# Substitutions in an antibody Fv against a GntR-family regulatory protein

The target is a GntR-family regulatory protein from Actinomycetes.

Target sequence: MDWDTGEYVWKQVADVIRQRIKDGQYRPRTPIPSEIRLAEELGVAKGTIRKAVAHLREAGALYTLPQKGTFVSATDNRGDHDEDTRAK

Starting Fv, numbered sequentially along each chain: VH: QVQLVQSGAEVKKPGASVKVSCKASGYTSKSQEMHWVRQAPGQGLEWIGYINPFLEIIYYNQKFKNRVTMTRDTSTSTAYMELSRLRSEDTAVYYCARVIILYSGGATGMGIWGQGTTLTVSS VL: DIQMTQSPSSLSASVGDRVTITCKASQSLEYGGLNDLNWYQQKPGKAPKLLIYAASNLQSGVPSRFSGSGSGTDFTLTISPVQAEDFATYYCQQYRTNLRTFGAGTKLELK

Backbone model:
């Protein structure tokens, strides 16, 4: 990943994860990749991933179950069976 | 503790528009999901839609057929719902409600509600 | 769209009674091991109050005389024993889909 030098990398990582949630790559109540996997994928330290994930958890977009992983919150429900009508 | 304070009662004629405000106090997150629900006199609850400004998602109940617009002003912590081309059947109390995260994030519910805004639409 | 059918529309009870209110969904509300159904209480002139989430979990600050049960399409709210402050209207609500749907409500009245 080419990171913008004018912004903290952890904020940019948080935005990558947020965009993946928005795009449906990460679906409600499914796990996101582990900190280790994300760190390897994005080429950043695990601490950077942890800070990005903590921010997203604080925002209600993610939740963590100990020993089970970090999951996309149910708040957006984009993975349901009904046709989705969005005003964007 | 978070409170939602809504704008005051409105009286409108058919064909007009109304814009109801919902201001969060003691609340700093602009990413939380805000729902709008109405209740006609003597009737049950009817869901209008939600806005999630963090995920940049807005979803409207199709019953309102592009008559409804939901926006948010993060600088004032205020959400808005505008309903256009008003009809007499739009007479109702309009509530804003914030979703709260439950079951460690696996569940949600409308846990924080505004006091309601009464709209009367009459000739 | 998921229709929510609540019954009865109203019922009368005395303080101390056991009351059950049912809610049927036109489609299963099960997703990811949870049931996407909430129960709300509303008193006249007041905003609704969340009582039960994910079909069976008691919201913080809600008395243990309230309980929820059921799964899939069939759900029950139980109040036992009924107290004077419980006379109100009760709504179920699904969030399995983006289009949220409330039941029509059940009015609990003093006998």
């Amino acid at each position: 990943m080419d990171w913008d030098t004018g912004e903290y990398v952890w904020k940019q990582v948080a935005d990558v994860i947020r965009q993946r949630i928005k795009d449906g790559q990460y679906r409600p109540r499914t796990p996101i990749p582990s900190e280790i996997r994300l760190a390897e994928e994005l080429g950043v330290a695990k601490g950077t991933i942890r800070k990005a994930v903590a921010h997203l958890r604080e925002a209600g977009a993610l939740y963590t179950l100990p020993q089970k992983g970090t999951f996309v919150s149910a708040t957006d429900n984009r993975g349901d069976h009904d046709e989705d009508t969005r005003a964007k | 503790q978070v409170q939602l304070v809504q704008s005051g009662a409105e009286v409108k004629k058919p064909g007009a528009s109304v814009k109801v405000s919902c201001k969060a106090s003691g609340y700093t997150s602009k990413s939380q999901e805000m729902h709008w629900v109405r209740q006609a006199p003597g009737q049950g609850l009817e869901w209008i839609g939600y806005i999630n400004p963090f995920l940049e998602i807005i979803y409207y109940n199709q019953k309102f057929k592009n008559r409804v617009t939901m926006t948010r002003d993060t600088s004032t912590s205020t959400a808005y719902m505008e309903l256009s081309r008003l009809r007499s059947e739009d007479t109702a109390v309009y509530y804003c409600a914030r979703v709260i995260i439950l079951y460690s994030g696996g569940a949600t519910g409308m846990g924080i509600w505004g006091q309601g805004t009464t709209l009367t639409v009459s000739s | 769209d998921i229709q929510m059918t609540q019954s009865p529309s109203s019922l009368s009870a005395s303080v101390g009674d056991r009351v059950t209110i049912t809610c049927k969904a036109s489609q299963s509300l099960e997703y990811g091991g949870l049931n996407d159904l909430n129960w709300y209480q509303q008193k006249p002139g007041k905003a609704p109050k969340l009582l039960i989430y994910a079909a069976s979990n008691l919201q913080s600050g809600v008395p243990s005389r309230f309980s929820g049960s059921g799964s899939g399409t069939d759900f029950t709210l139980t109040i036992s024993p009924v107290q004077a402050e419980d006379f109100a209207t009760y709504y179920c609500q699904q969030y399995r889909t983006n289009l949220r749907t409330f039941g029509a409500g059940t009015k609990l009245e003093l006998k």

Every structure and outcome here is a prediction, with no measurement behind it.

## Heavy-chain Leu55→Tyr

The first design replaces Leu55 in heavy-chain CDR-H2 with tyrosine. The starting Fv has no reliable pose, so the leucine's contacts are unknown. The substitution is predicted to improve binding, and this design becomes the incumbent, the best so far and the basis for the next. Tyr55 lies against target Arg18, Ile21, Lys22 and Asp76, and its backbone hydrogen-bonds to Lys22. A broad ring with a polar tip probably suits this partly nonpolar, partly charged helix surface.

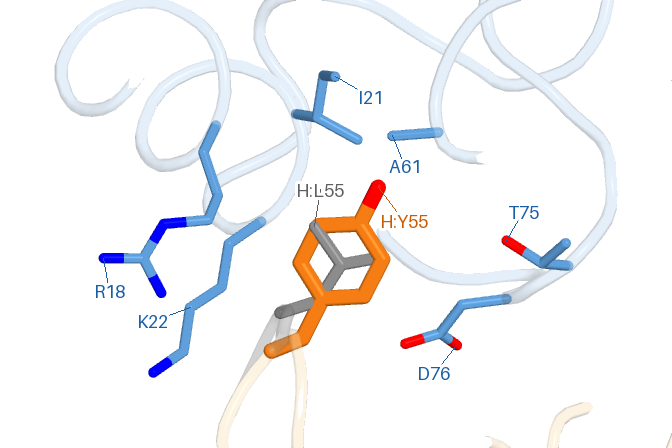
Heavy-chain Leu55→Tyr, with the old side chain gray, the new one orange, and target residues including Arg18, Ile21 and Lys22 blue. The close-ups each come from a single predicted structure, whose polar contacts are dashed; only those that persist from model to model count as bonds in the text.

## Heavy-chain Phe54→Gln

Next door, glutamine replaces heavy-chain Phe54, which rests against target Arg18, Leu56, Ala59 and Ala61 and hydrogen-bonds to Arg18 through its backbone. The design ranks far lower and is set aside. No dependable pose remains, plausibly because a polar amide is a poor match for this largely hydrophobic patch.

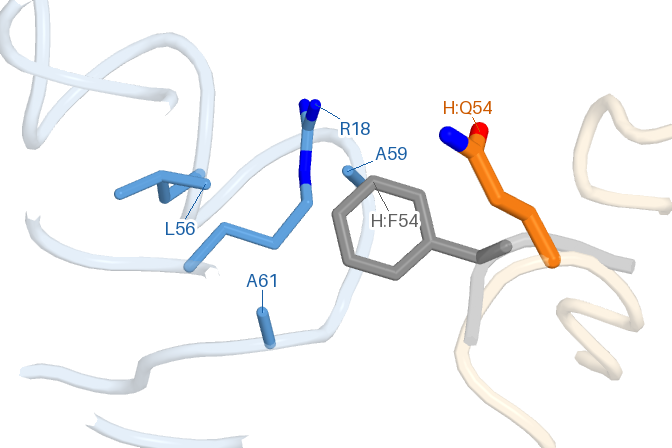
Heavy-chain Phe54→Gln beside target Arg18, Leu56, Ala59 and Ala61.

## Heavy-chain Ile101→Leu

In CDR-H3, heavy-chain Ile101 touches target Thr75. Changing it to leucine brings a predicted gain, and the substitution joins Tyr55 in the incumbent. Leu101 contacts target Gly60 instead. Since the two side chains are isomers, shape is the likely cause: moving the branch away from the backbone may allow a better fit against the glycine.

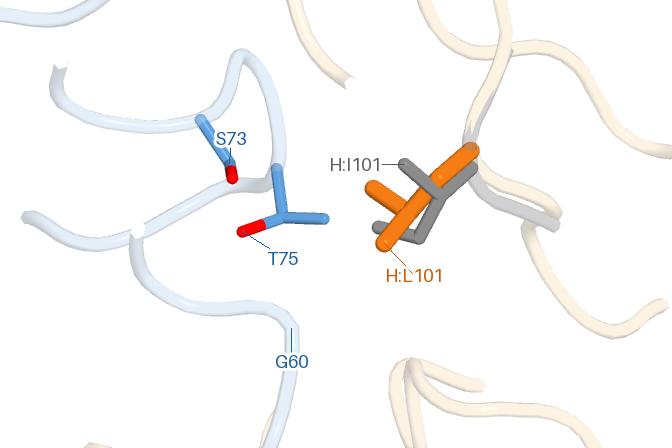
Heavy-chain Ile101→Leu with target Gly60, Ser73 and Thr75.

## Heavy-chain Ile57→Lys

Heavy-chain Ile57 in CDR-H2 contacts target Lys22, Asn77, Arg78 and Gly79. Lysine here is expected to hurt badly, so isoleucine stays. The complex can no longer be modelled with confidence. A positive charge near target Lys22 and Arg78 probably adds repulsion while sacrificing compact nonpolar packing.

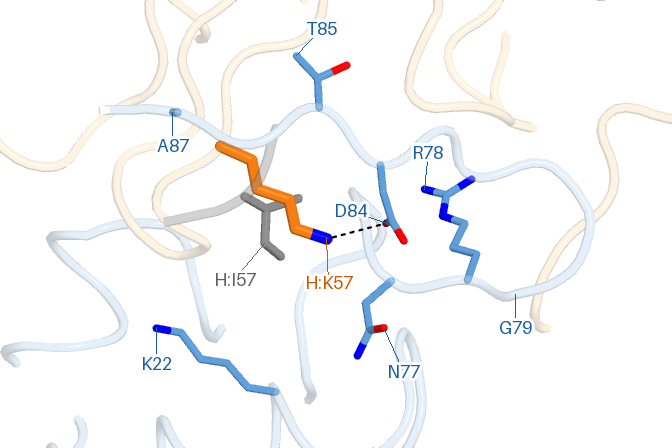
Heavy-chain Ile57→Lys with target residues including Lys22, Asn77, Arg78 and Gly79.

## Heavy-chain Gly105→Ala

Alanine adds a methyl group at heavy-chain Gly105, a CDR-H3 residue whose backbone hydrogen-bonds to that of target Ala74. The ranking is essentially unchanged, and the incumbent stands. Ala105 keeps the bond and touches target Tyr63, while the light-chain Tyr95 backbone gains a hydrogen bond to target Arg78. There appears to be room for the methyl, though the added contacts bring no clear advantage.

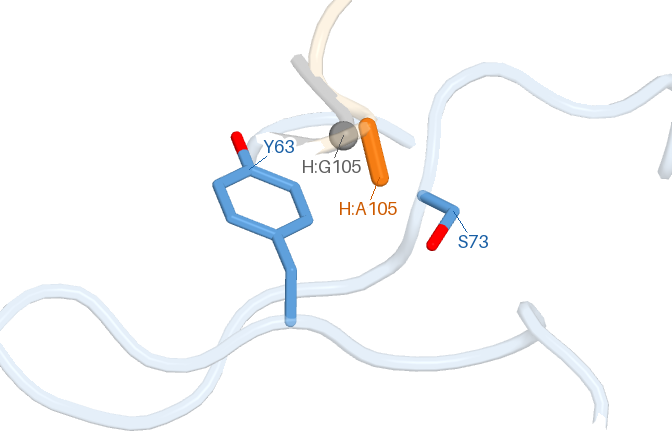
Heavy-chain Gly105→Ala near target Tyr63 and Ser73.

## Heavy-chain Tyr55→Asn

In the current incumbent, heavy-chain Tyr55 meets target Arg18, Ile21 and Asn77, with its backbone bonded to Lys22. An asparagine design is far inferior by the score, and tyrosine is retained. The variant lacks a trustworthy pose. Together with the leucine result, this suggests that the site favors a large ring over smaller side chains, whether polar or nonpolar.

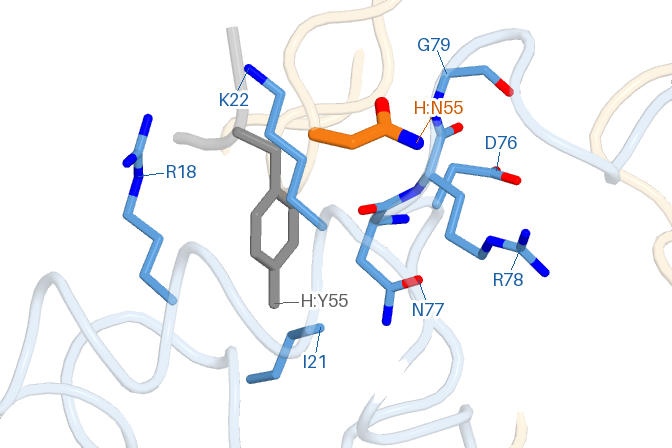
Heavy-chain Tyr55→Asn laid onto the earlier design's pose, with target residues including Arg18, Ile21, Lys22 and Asn77.

## Heavy-chain Ile57→Leu

Leucine replaces heavy-chain Ile57, which lies against target Lys22 and the loop from Asn77 to Gly79. The two designs rank about level, so the incumbent is kept. Leu57 touches only Lys22, but heavy-chain Asn52 gains a hydrogen bond to target Asp76, and heavy-chain Glu56 a salt bridge to target Lys22. These may offset the lost packing, and leucine avoids the charge that lysine brings.

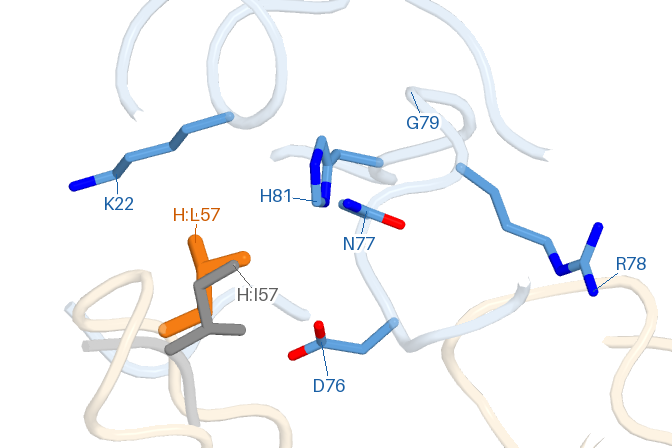
Heavy-chain Ile57→Leu with target residues including Lys22, Asp76 and Arg78.

## Heavy-chain Tyr27→Lys

Heavy-chain Tyr27 in CDR-H1 makes no consistent contact with the target. Substituting lysine is predicted to be neutral and is not carried forward. Lysine finds no lasting partner either, which probably explains why so different a side chain matters so little.

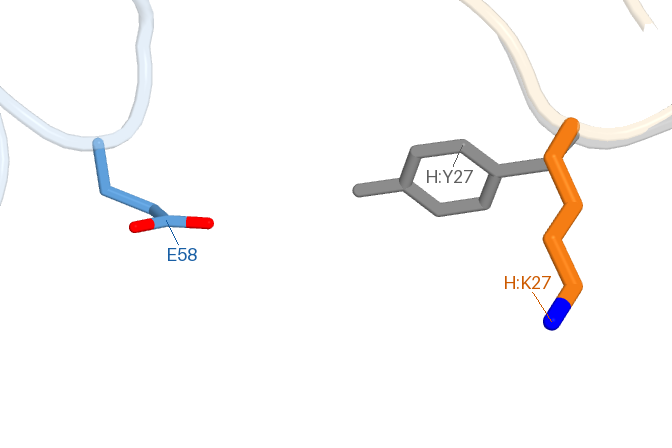
Heavy-chain Tyr27→Lys with target Glu58.

## Light-chain Arg100→His

Light-chain Arg100 in CDR-L3 forms a salt bridge with target Asp76. Histidine in its place gives a large predicted loss and is rejected. The Fv's placement becomes uncertain. Being shorter and mostly uncharged at neutral pH, histidine is unlikely to sustain the ion pair.

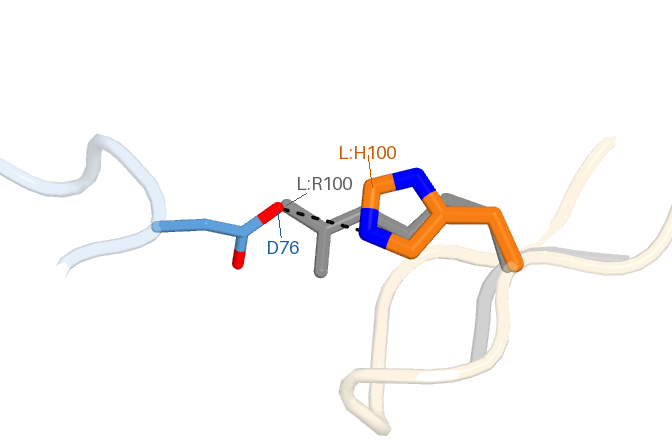
Light-chain Arg100→His beside target Asp76.

## Light-chain Gly32→Lys

Lysine replaces light-chain Gly32, a CDR-L1 residue that only grazes target Arg29. This design ranks higher and becomes the incumbent, retaining heavy-chain Tyr55 and Leu101. Lys32 lies along target Arg29 and Thr30. Its methylene groups probably supply packing that glycine cannot, while its flexibility may keep the amino group clear of the arginine's like charge.

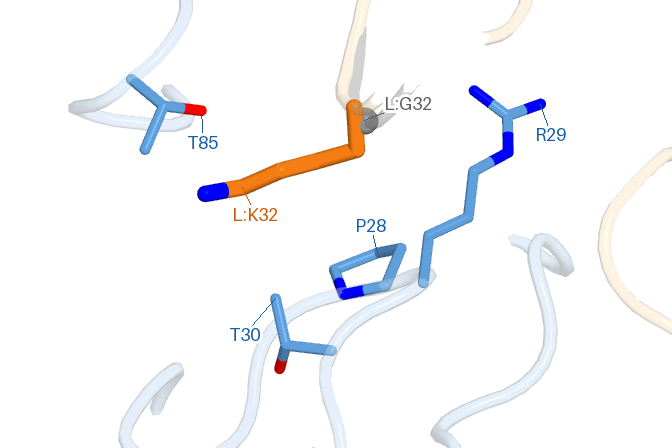
Light-chain Gly32→Lys with target Pro28, Arg29, Thr30 and Thr85.

## Heavy-chain Leu101→Phe

Heavy-chain Leu101, in contact with target Gly60, is enlarged to phenylalanine. The change is predicted to impair binding, so leucine remains. The ring reaches target Gly60, Ser73 and Thr75, but heavy-chain Glu33 loses its hydrogen bond to the target Asp76 backbone, and heavy-chain Thr108 loses contact with Thr75. The extra bulk seems to win local contacts at its neighbors' expense.

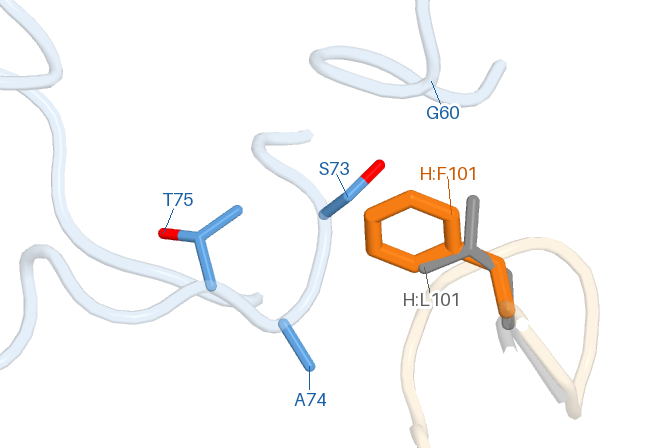
Heavy-chain Leu101→Phe with target Gly60, Ser73, Ala74 and Thr75.

## Light-chain Asp36→Trp

In CDR-L1, light-chain Asp36 pairs with target Arg29 in a salt bridge. With tryptophan here, the design ranks far lower and is dropped. No reliable pose emerges. Losing the complementary charge is a likely cause, and the bulky indole may also crowd the site.

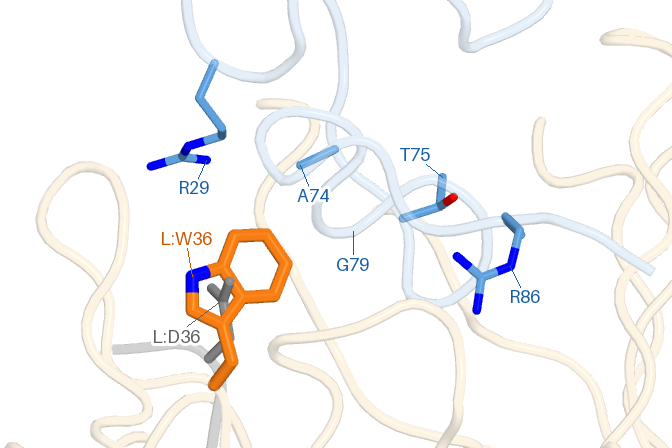
Light-chain Asp36→Trp with target residues including Arg29, Ala74 and Thr75.

## Heavy-chain Tyr50→Thr

Threonine replaces heavy-chain Tyr50, a CDR-H2 residue resting against target Asp76. The predicted loss is large, and the incumbent holds. Thr50 has no stable target contact, and the pose shifts. Heavy-chain Tyr27, heavy-chain Tyr59 and light-chain Leu99 pick up target Glu58, Arg86 and Thr85, respectively, while heavy-chain Glu33, Gly105 and Gly106 lose their hydrogen bonds to target Asp76, Ala74 and Arg29. The ring may therefore help align the whole interface.

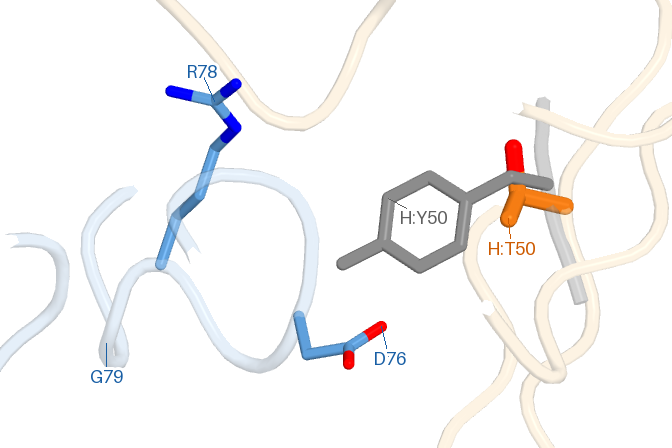
Heavy-chain Tyr50→Thr with target Asp76, Arg78 and Gly79.

## Heavy-chain Thr108→Gln

Heavy-chain Thr108 in CDR-H3 sits against target Ala74 and Thr75. Glutamine scores about the same and is not adopted. It hydrogen-bonds to the Ala74 backbone, while heavy-chain Leu101 takes up contact with Thr75, apparently an even trade.

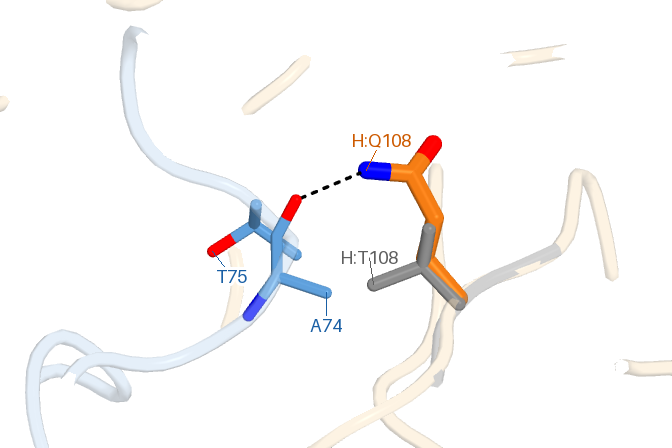
Heavy-chain Thr108→Gln beside target Ala74 and Thr75.

## Heavy-chain Gly105→Trp

Heavy-chain Gly105, bonded backbone to backbone with target Ala74, now becomes tryptophan. The prediction shows little difference, and glycine stays. Like alanine, tryptophan preserves the bond and touches target Tyr63. Heavy-chain Lys30 also gains a hydrogen bond to the target Glu58 backbone. Side-chain size alone seems to matter little here.

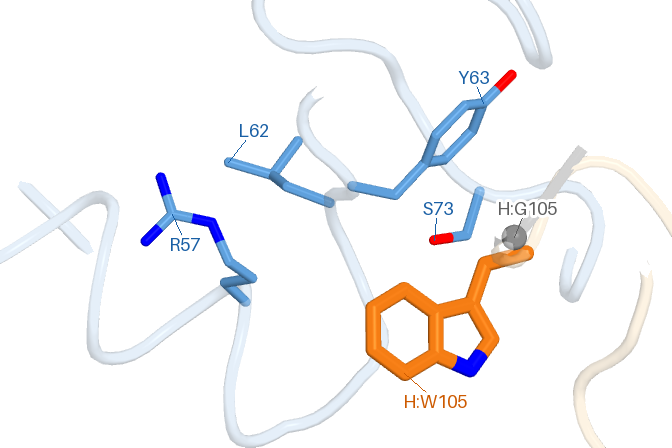
Heavy-chain Gly105→Trp with target Arg57, Leu62, Tyr63 and Ser73.

## Heavy-chain Glu33→Arg

Heavy-chain Glu33 in CDR-H1 touches target Asp76 and hydrogen-bonds to its backbone, placing two negative charges close together. Reversing the charge with arginine is expected to hurt severely, so glutamate is kept. The variant has no convincing pose. Arginine probably cannot replace glutamate as a hydrogen-bond acceptor, and it may repel light-chain Arg100, seen earlier pairing with Asp76.

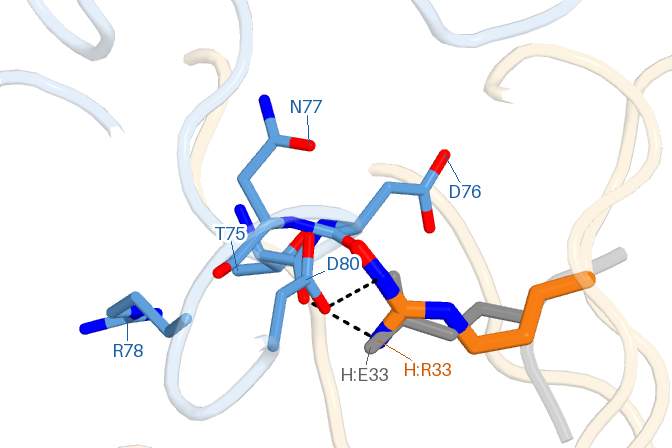
Heavy-chain Glu33→Arg with target residues including Thr75, Asp76 and Arg78.

## Heavy-chain Gly105→Ile

Isoleucine is placed at heavy-chain Gly105, the backbone partner of target Ala74. The design is inferior by the score and is discarded. Ile105 makes no persistent target contact, and although heavy-chain Tyr103 now meets target Tyr63, heavy-chain Glu33 and Tyr50 lose their hold on target Asp76. Because alanine and tryptophan are both tolerated, the likely problem is isoleucine's β-branching, which restricts the shapes the loop backbone can adopt.

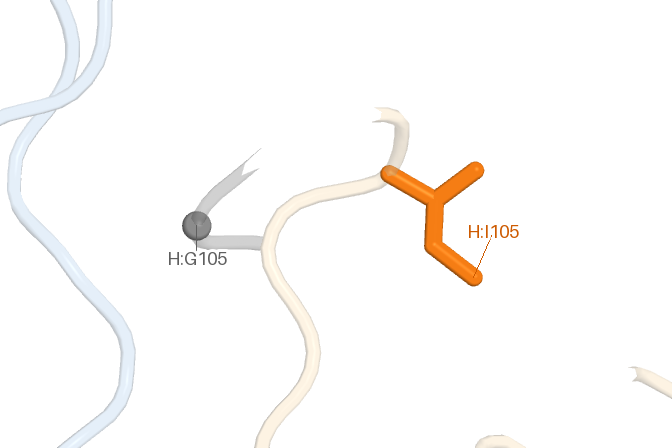
Heavy-chain Gly105→Ile with the old binder laid onto the new pose and no target residue near enough to draw.

## Heavy-chain Phe54→Met

Methionine replaces heavy-chain Phe54 at the patch formed by target Arg18, Leu56, Ala59 and Ala61. This design ranks far below the incumbent and is not kept. As with glutamine, the pose cannot be assigned reliably. Hydrophobicity alone thus appears insufficient, and the flat, rigid ring probably matters.

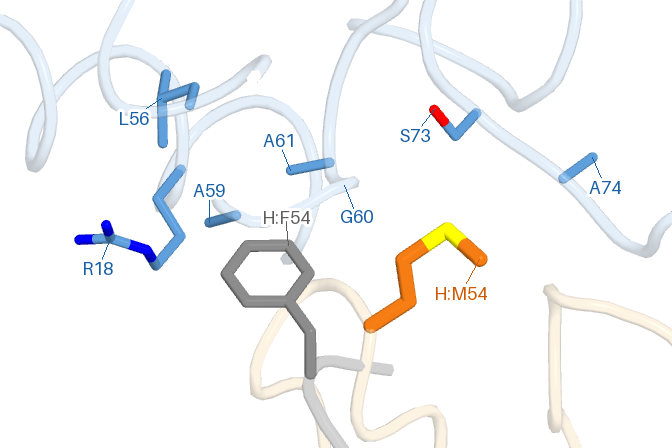
Heavy-chain Phe54→Met with target residues including Arg18, Leu56, Ala59 and Ala61.

## Heavy-chain Leu55→Tyr and Ile101→Leu with light-chain Gly32→Lys

The best design overall carries these three substitutions. It ranks far higher than the starting Fv, and its interface is predicted with moderate confidence.

Final sequence: VH: QVQLVQSGAEVKKPGASVKVSCKASGYTSKSQEMHWVRQAPGQGLEWIGYINPFYEIIYYNQKFKNRVTMTRDTSTSTAYMELSRLRSEDTAVYYCARVILLYSGGATGMGIWGQGTTLTVSS VL: DIQMTQSPSSLSASVGDRVTITCKASQSLEYKGLNDLNWYQQKPGKAPKLLIYAASNLQSGVPSRFSGSGSGTDFTLTISPVQAEDFATYYCQQYRTNLRTFGAGTKLELK

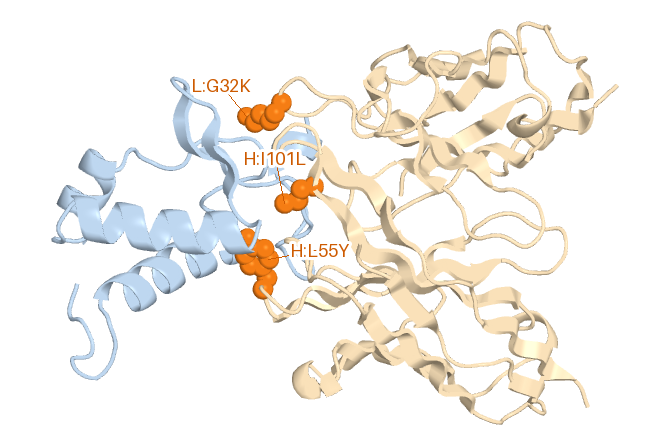
The whole final complex, with the target pale blue, the binder pale orange and side chains that differ from the start as orange spheres.

## What the target wants from a binder

Against the target's helices, the predictions favor aromatic rings in heavy-chain CDR-H2: Phe54 on the patch around target Leu56 and Ala59, and Tyr55 along target Arg18, Ile21 and Lys22. Nearby heavy-chain position 57 suits an aliphatic residue, either isoleucine or leucine.

Around target Asp76, they favor keeping heavy-chain Glu33 as a hydrogen-bond acceptor, heavy-chain Tyr50 for packing, and light-chain Arg100, although its salt bridge is not among the final model's contacts. At target Arg29, they favor the negative charge of light-chain Asp36 and the long side chain of light-chain Lys32. In heavy-chain CDR-H3, leucine is preferred at position 101, and position 105 fares best with residues that preserve the backbone bond to target Ala74. Heavy-chain positions 27 and 108 each tolerate the one alternative tried.

The predictions disfavor removing the rings at heavy-chain positions 50, 54 and 55, placing positive charge at 33 or 57, enlarging 101 to phenylalanine, or introducing β-branched isoleucine at 105. They also weigh against giving up the light-chain charges that complement target Arg29 and Asp76.